# Varying a nanobody against a DUF7684 domain-containing protein

The target was a DUF7684 domain-containing protein: MDGTVEYLWLPPDAIPPERTRSPYRAIVAVEIAVEAEWQARVSDWLVRSGCRYMMAWGIECSGWDDAVDMASLEGEGADVVMTTWHERDTLAEVFAFCAIAQHPMLELPHTLVLHVAGVADRARVLAGVQGAVAAGA

The starting binder was a nanobody (VHH): QVQLQESGGGLVQAGGSLRLSCAASGFIYKIRLSGWYRQAPGKEREFVAWIYLDRAPYYADSVKGRFTISRDNAKNTVYLQMNSLKPEDTAVYYCAREQHYDGIIYEYWGQGTQVTVSS

Co-folded model of the target and the binder:
């Protein structure tokens, strides 16, 4: 079953926007190195805004995996936050992984693609999403 | 490759206690999900408890308040403390543990340990 896919560009040091979707899964596509304090704030924001499965790809992606793990340990919710990191996968392979990944307790039909980069590039980042999720008609 | 060694099963009278252990060895990067499942003769395997990292554990309704899952990260071991045991807890108990490394999720199962609760 395919769900919705959302693209959000987040330049370094930006304040993440308020979100009303919960729960959801996230692909965090990292194309720029960031400060640890800001990474921790974004990870906290992901968990508190309802992310329950996070797949990290790109620059130091295992560090993003760790940061979300730490954020979920400090969270107030009862739900588990699953995390993976994908250093050798292409971003398209991460989208394919996301399409079949299952949370042990939750249905997660909405996917946020969080693009951490100096500039936005929706078309390039989402190039591999076709066929794995419903296209926005 | 990870191997799981379960121990602590046995025969116990109703109302008694047992503590199961599941030690992991081999290539261990970061085991995140650890759990216990059980299978009584003639029945399907059922969920008992699991824990993700050091977060609050989750239990099947049938064992809440009687069983406690915990972990010791230094020993790569997960435990199931079983109190107030009942004959219906009789089963083979399986440890299952999961880690992920670079896009691959690895799931490991123990061979099982018998728990028998006599009335």

Residues are numbered sequentially along each chain, without an antibody numbering scheme. All structures and binding effects described here came from computation, not measurement.

The target's site included an acidic helix carrying Asp65, Asp66 and Asp69, a strand running from Met82 to Trp85, and a loop bearing Glu87 and Arg88. Its Leu73, Val80, Phe97 and Met105 offered nonpolar surface. The nanobody approached with all three binding loops, CDR1, CDR2 and CDR3.

## Trial 1: Asp54Ile and Ile105Leu

The binder received isoleucine in place of Asp54 in CDR2 and leucine in place of Ile105 in CDR3. The aspartate had grazed target Leu73, and the original isoleucine had rested on target Phe97.

This variant was predicted to be a much weaker binder than the start, which remained the running best. It had no reliable placement on the target, so contacts could not explain the loss.

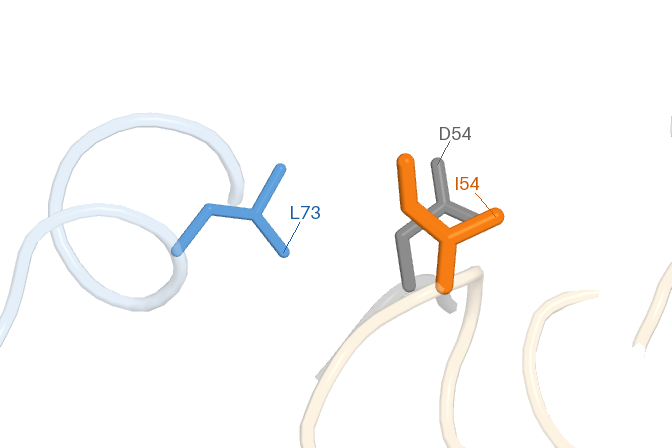
Asp54Ile is overlaid on the earlier pose near target Leu73, with the old side chain gray, the new one orange and the target blue. Here and below, any dashes link polar atoms that lie close in one sampled model; a bond that most other predictions lack is treated as absent in the text.

## Trial 2: Lys30Asp, Arg55Met and Ile105Trp

This trial put aspartate in place of Lys30 in CDR1, methionine in place of Arg55 in CDR2 and tryptophan in place of Ile105. Lys30 had formed salt bridges with target Asp66 and Asp69, while the other two had touched target Leu73 and Phe97, respectively.

The variant was flagged as probably far looser than the running best. Its pose was uncertain, but an aspartate facing the acidic helix could plausibly have turned attraction into repulsion.

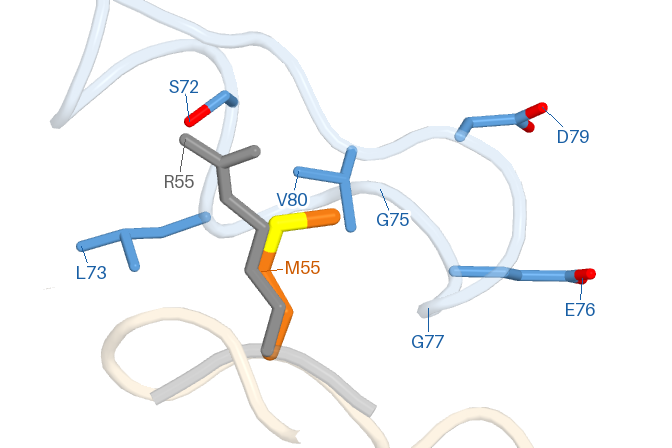
Arg55Met is shown with target residues including Leu73, Glu76, Asp79 and Val80.

## Trial 3: Arg55Thr and Asp102Tyr

The mutations were threonine in place of Arg55, which lay against target Leu73, and tyrosine in place of Asp102 in CDR3. Asp102 had hydrogen-bonded to the backbone of target Glu87 and Arg88 and paired with that arginine's charge.

In the prediction, this variant bound the target much worse. No dependable complex emerged. A bulky, neutral tyrosine probably could not reproduce the carboxylate's interactions, although the threonine may also have contributed.

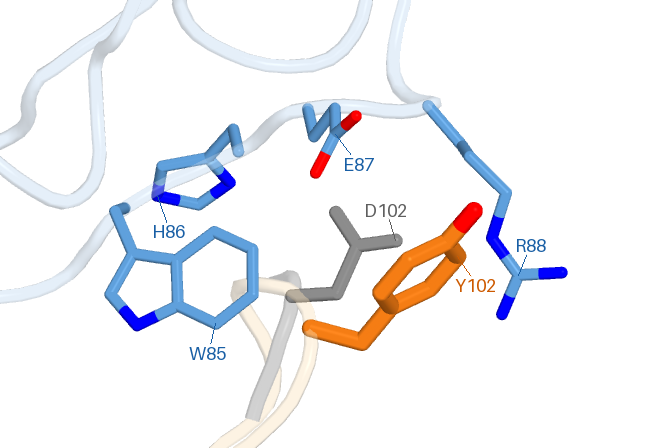
Asp102Tyr is overlaid on the earlier pose beside target Trp85, His86, Glu87 and Arg88.

## Trial 4: Tyr52His and Leu53Arg

CDR2 took histidine in place of Tyr52 and arginine in place of Leu53. The tyrosine had covered target Val80 and Met82, and the leucine had leaned on target Asp69.

The pair was classified computationally as strongly affinity-reducing, and its binding geometry was unresolved. Arginine near an aspartate might look attractive, but any benefit may have been outweighed by histidine's poorer coverage of the nonpolar patch.

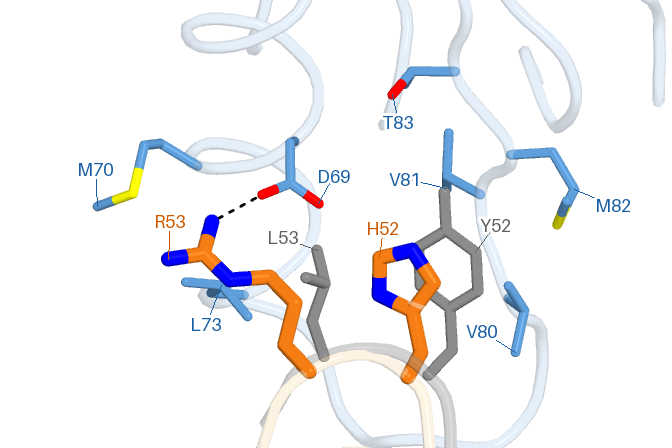
Tyr52His and Leu53Arg appear with target Asp69, Leu73, Val80 and Met82.

## Trial 5: Leu53Tyr and Tyr101Ile

The binder carried tyrosine in place of Leu53, next to target Asp69, and isoleucine in place of Tyr101, a CDR3 residue that had rested on target Trp85.

Modeling suggested a large gain in affinity, and both mutations passed into the new running best. Binder Tyr53 hydrogen-bonded to target Asp69 and reached Leu73, while Ile101 kept the tryptophan contact. Binder Leu33 also met target Met82 and Pro104, although binder His100 lost its hold on Trp85. The added hydrogen bond or a better fit against the tryptophan could have helped; this trial did not separate them.

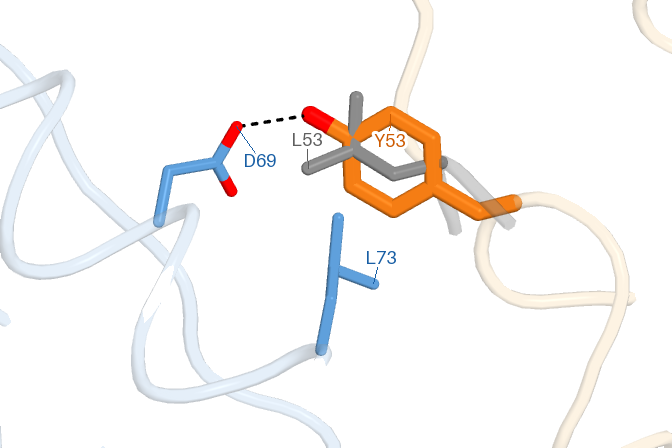
Leu53Tyr is shown beside target Asp69 and Leu73.

## Trial 6: Tyr29Ile, Tyr52Asp and Asp102Glu

This variant had isoleucine in place of Tyr29, aspartate in place of Tyr52 and glutamate in place of Asp102. On the target, the first had contacted Asp66 and Trp85, the second Ser72, Val80 and Val81, and the third Trp85, Glu87 and Arg88.

Computationally, it bound very unfavorably compared with the running best, without a trustworthy pose. Removing two aromatic rings and setting a charge against valines were plausible costs.

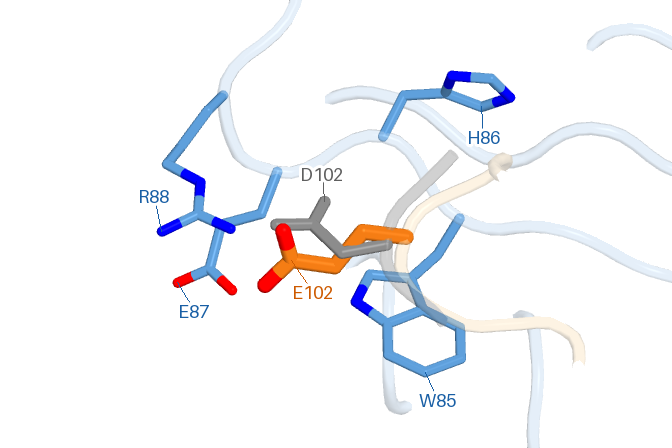
Asp102Glu is overlaid on the earlier pose near target Trp85 through Arg88.

## Trial 7: Arg32Lys, Tyr53Leu and Arg55Ser

The binder received lysine in place of Arg32 in CDR1, leucine in place of Tyr53 and serine in place of Arg55. Arg32 had formed salt bridges with target Asp65 and Asp69 and hydrogen bonds with Thr83. The tyrosine had engaged target Asp69 and Leu73, and Arg55 had also held Leu73.

Built from the running best, this variant was predicted to be the stronger binder, and all three mutations were carried forward. Lys32 kept both salt bridges and a hydrogen bond to Thr83, Leu53 still touched Asp69 and Leu73, and Ser55 only skimmed the surface. Binder Tyr29 and Lys30 gained hydrogen bonds to target Ser62, while Lys30 released Asp69 and binder Leu33 lost its contacts. CDR1 may have settled better along the helix, though no single mutation could be credited.

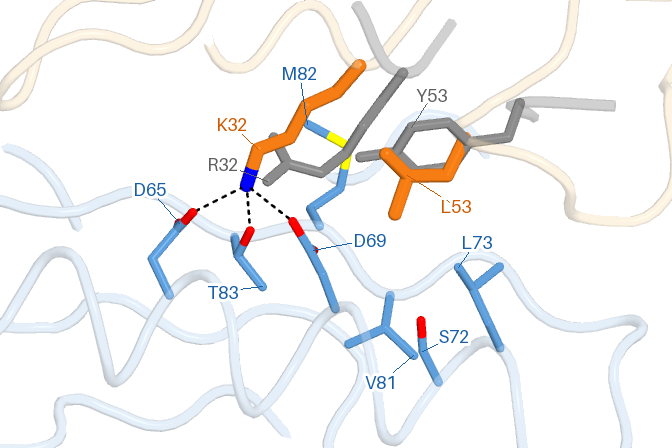
Arg32Lys and Tyr53Leu appear with target Asp65, Asp69, Leu73 and Thr83.

## Trial 8: Tyr52Thr and Ile105Arg

This trial put threonine in place of Tyr52 and arginine in place of Ile105. Tyr52 had spanned target Val80, Val81 and Met82 and hydrogen-bonded to the Thr83 backbone. Ile105 had sat against target Thr84.

The prediction flagged the variant as probably much looser than the running best, and could not place it reliably. Threonine was likely too short to do the ring's job, and arginine may have been a poor substitute for a compact nonpolar side chain.

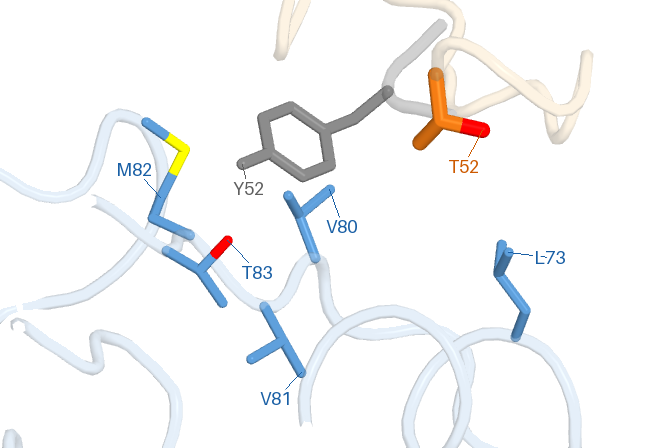
Tyr52Thr is shown with target Leu73 and Val80 through Thr83.

## Trial 9: Lys30Leu and Gly103Ser

The mutations were leucine in place of Lys30 and serine in place of Gly103 in CDR3. The lysine had engaged target Ser62, Asp65, Asp66 and Trp85, and the glycine had shared a backbone hydrogen bond with Trp85.

As modelled, this variant bound the target far worse. Ser103 hydrogen-bonded to target Asp89 and touched Phe97, but the backbone bond was gone and Leu30 found no lasting partner. Binder Asp102 also came close to the like-charged Asp89. The new contacts apparently could not repay the lost salt bridges and backbone pairing.

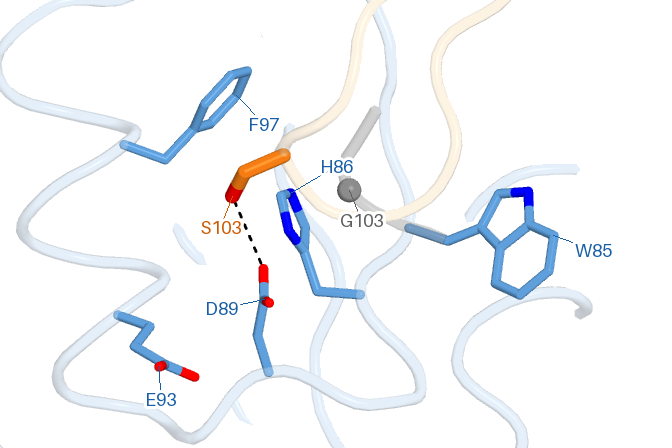
Gly103Ser is shown among target Trp85, His86, Asp89, Glu93 and Phe97.

## Trial 10: Ile101Met and Ile105Leu

CDR3 took methionine in place of Ile101 and leucine in place of Ile105. These isoleucines had rested on target Trp85 and Thr84, respectively.

The computed classification was strongly affinity-reducing. Neither replacement stayed in contact with the target, and binder His100 lost its backbone hydrogen bond to Trp85. Being nonpolar did not seem sufficient here: isoleucine branches close to the backbone, and that shape may have helped seat the loop.

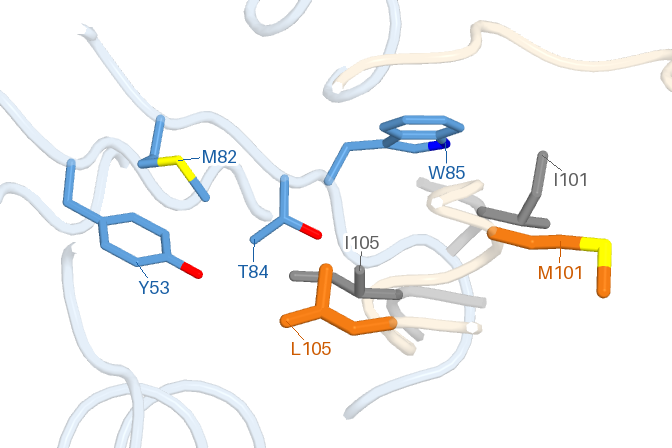
Ile101Met and Ile105Leu appear with the target's Tyr53, Met82, Thr84 and Trp85.

## Trial 11: Tyr29Lys, Asp102Asn and Gly103Arg

The binder carried lysine in place of Tyr29, asparagine in place of Asp102 and arginine in place of Gly103. The original residues had bonded, in order, to target Ser62, to Glu87 and Arg88, and to the Trp85 backbone.

Modeling suggested that the binder lost a great deal of affinity. Arg103 kept the backbone bond and added a salt bridge to target Asp89, but Asn102 had no bridge to Arg88, and binder positions 29 and 30 both let go of Ser62. Those losses probably outweighed the new charge pair.

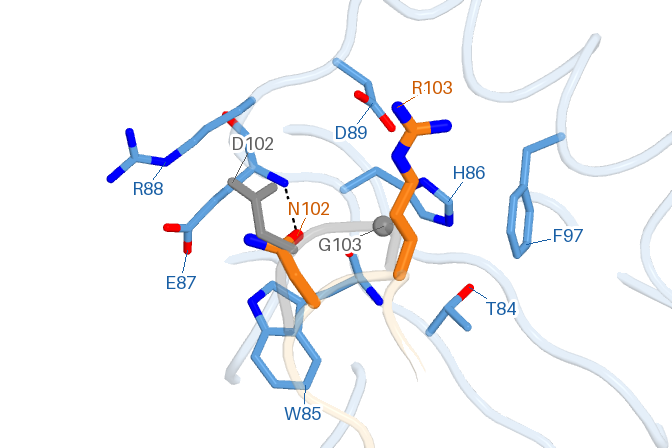
Asp102Asn and Gly103Arg are shown with target Trp85, Arg88, Asp89 and Phe97.

## Trial 12: Lys32Glu and Ser55Met

This variant had glutamate in place of Lys32 and methionine in place of Ser55. The lysine had bridged target Asp65 and Asp69, whereas the serine had only brushed target Leu73 and Val80.

Computationally, it bound far less favorably than the running best, with no convincing pose. Repulsion between glutamate and the two aspartates was the likeliest cause, although the methionine was not tested alone.

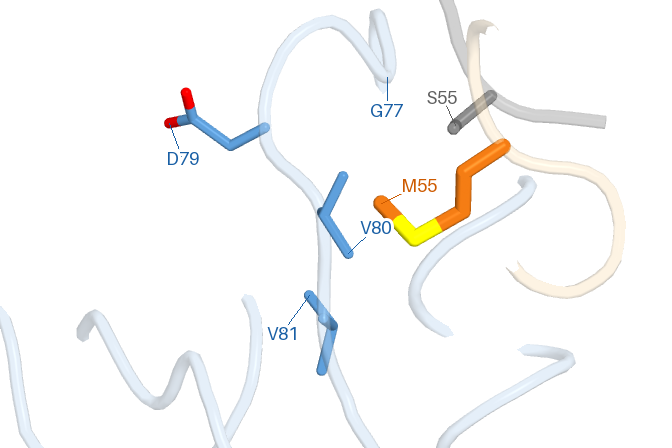
Ser55Met is shown near target Gly77, Asp79, Val80 and Val81.

## Trial 13: Ser55Gly and Tyr106Asp

This trial put glycine in place of Ser55 and aspartate in place of Tyr106 in CDR3. The serine had lain at the fringe of the interface, and the tyrosine had made no consistent target contact.

The variant was predicted to be much weaker than the running best. Gly55 grazed target Leu73 and Asp106 remained unengaged, so local contacts did not explain the result. Hydrogen bonds from binder Tyr29 to target Ser62 and from binder His100 to target Trp85 disappeared, perhaps through a change in loop shape.

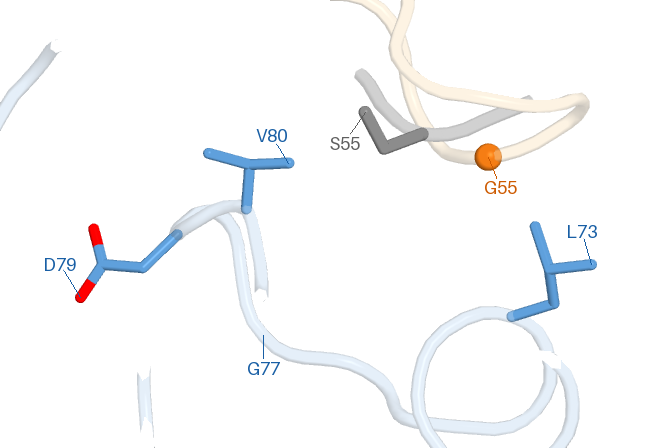
Ser55Gly appears with target Leu73, Gly77, Asp79 and Val80.

## Trial 14: Tyr29Trp and Lys30Asn

CDR1 received tryptophan in place of Tyr29 and asparagine in place of Lys30. Both old residues had hydrogen-bonded to target Ser62, and the lysine had also paired with target Asp65 and Asp66.

This pair was flagged as probably far looser than the running best. Trp29 made no stable contact, and Asn30 merely brushed target Trp85. A short, neutral amide presumably lacked the reach and charge to hold the acidic helix, while tryptophan lacked tyrosine's hydroxyl.

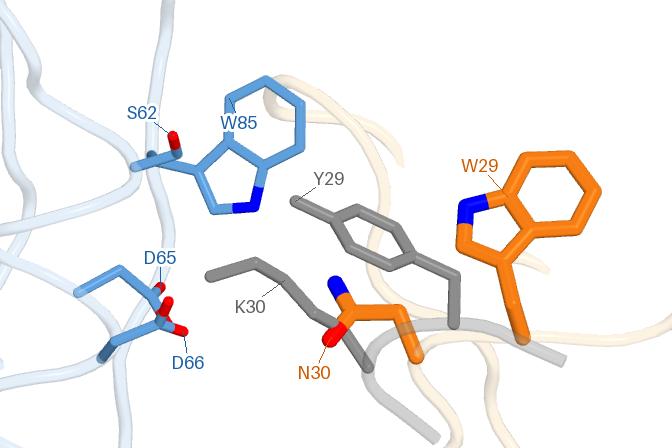
Tyr29Trp and Lys30Asn are shown with target Ser62, Asp65, Asp66 and Trp85.

## Trial 15: Tyr29Trp, Lys30Leu and His100Met

The mutations were tryptophan in place of Tyr29, leucine in place of Lys30 and methionine in place of His100. The first two positions had gripped the target's acidic helix, while His100 in CDR3 had hydrogen-bonded to target Thr83 and Trp85.

In the prediction, this variant bound much worse. Its placement was too uncertain to interpret, but removing polar groups that faced both helix and strand may have loosened two attachments at once.

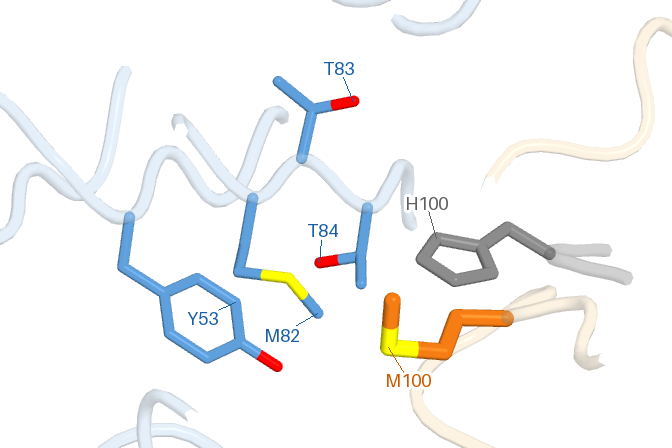
His100Met is shown beside the target's Tyr53, Met82, Thr83 and Thr84.

## Trial 16: Ile28Thr and Ile101Tyr

The binder took threonine in place of Ile28, a CDR1 residue without a regular target partner, and tyrosine in place of Ile101, which had rested on target Trp85.

The pair was classified computationally as affinity-reducing. Tyr101 still touched Trp85, and Thr28 stayed unengaged. Binder Lys30 regained its bridge to target Asp69, but it and Tyr29 lost their hydrogen bonds to target Ser62. The result was consistent with a preference for isoleucine at position 101, although Thr28 could instead have disturbed CDR1.

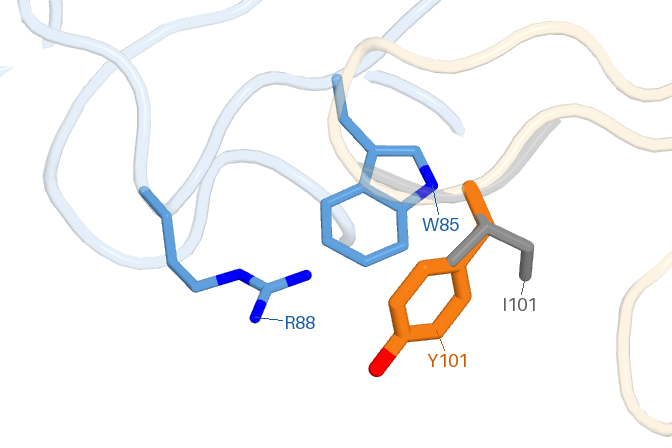
Ile101Tyr is shown with target Trp85 and Arg88.

## The overall best design

The trial 7 design ranked highest and was predicted to bind far better than the start, with a confidently modelled interface. It carried lysine in place of Arg32, serine in place of Arg55 and isoleucine in place of Tyr101, with position 53 back at its original leucine.

Its sequence was: QVQLQESGGGLVQAGGSLRLSCAASGFIYKIKLSGWYRQAPGKEREFVAWIYLDSAPYYADSVKGRFTISRDNAKNTVYLQMNSLKPEDTAVYYCAREQHIDGIIYEYWGQGTQVTVSS

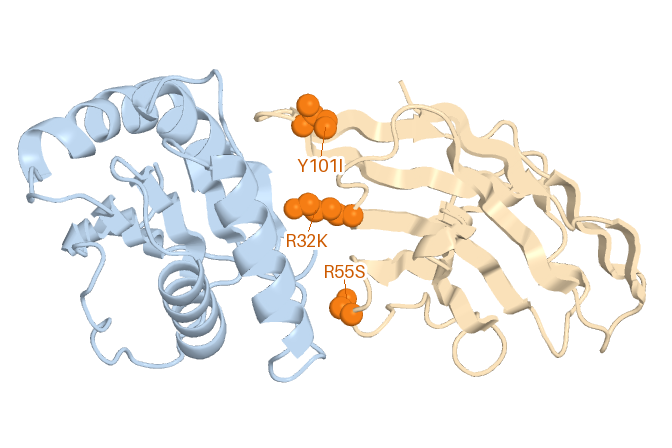
The whole complex shows the target in pale blue and the binder in pale orange, with side chains that differ from the start as orange spheres.

## What this target wants from a binder

Because mutations always came in groups, the preferences at single positions are inferences. Along the target's acidic helix, the predictions favored positive side chains at binder positions 30 and 32, both lysines in the best design, with binder Tyr29 hydrogen-bonding to target Ser62. In CDR2, they favored keeping aromatic Tyr52 over target Val80 to Met82, beside the unvaried binder Trp50. Leucine and tyrosine at binder position 53 both appeared in improved designs.

Along the target's strand and adjoining loop, the favored CDR3 used His100 and Gly103 for hydrogen bonds, isoleucines at 101 and 105 for packing, and a short, negative Asp102 against target Arg88.

The predictions disfavored variants that removed or reversed CDR1's positive charges, shrank Tyr52, or replaced Asp102, Gly103 or Ile105. They also argued against assuming that a conservative swap, or a mutation outside the contact surface, is harmless.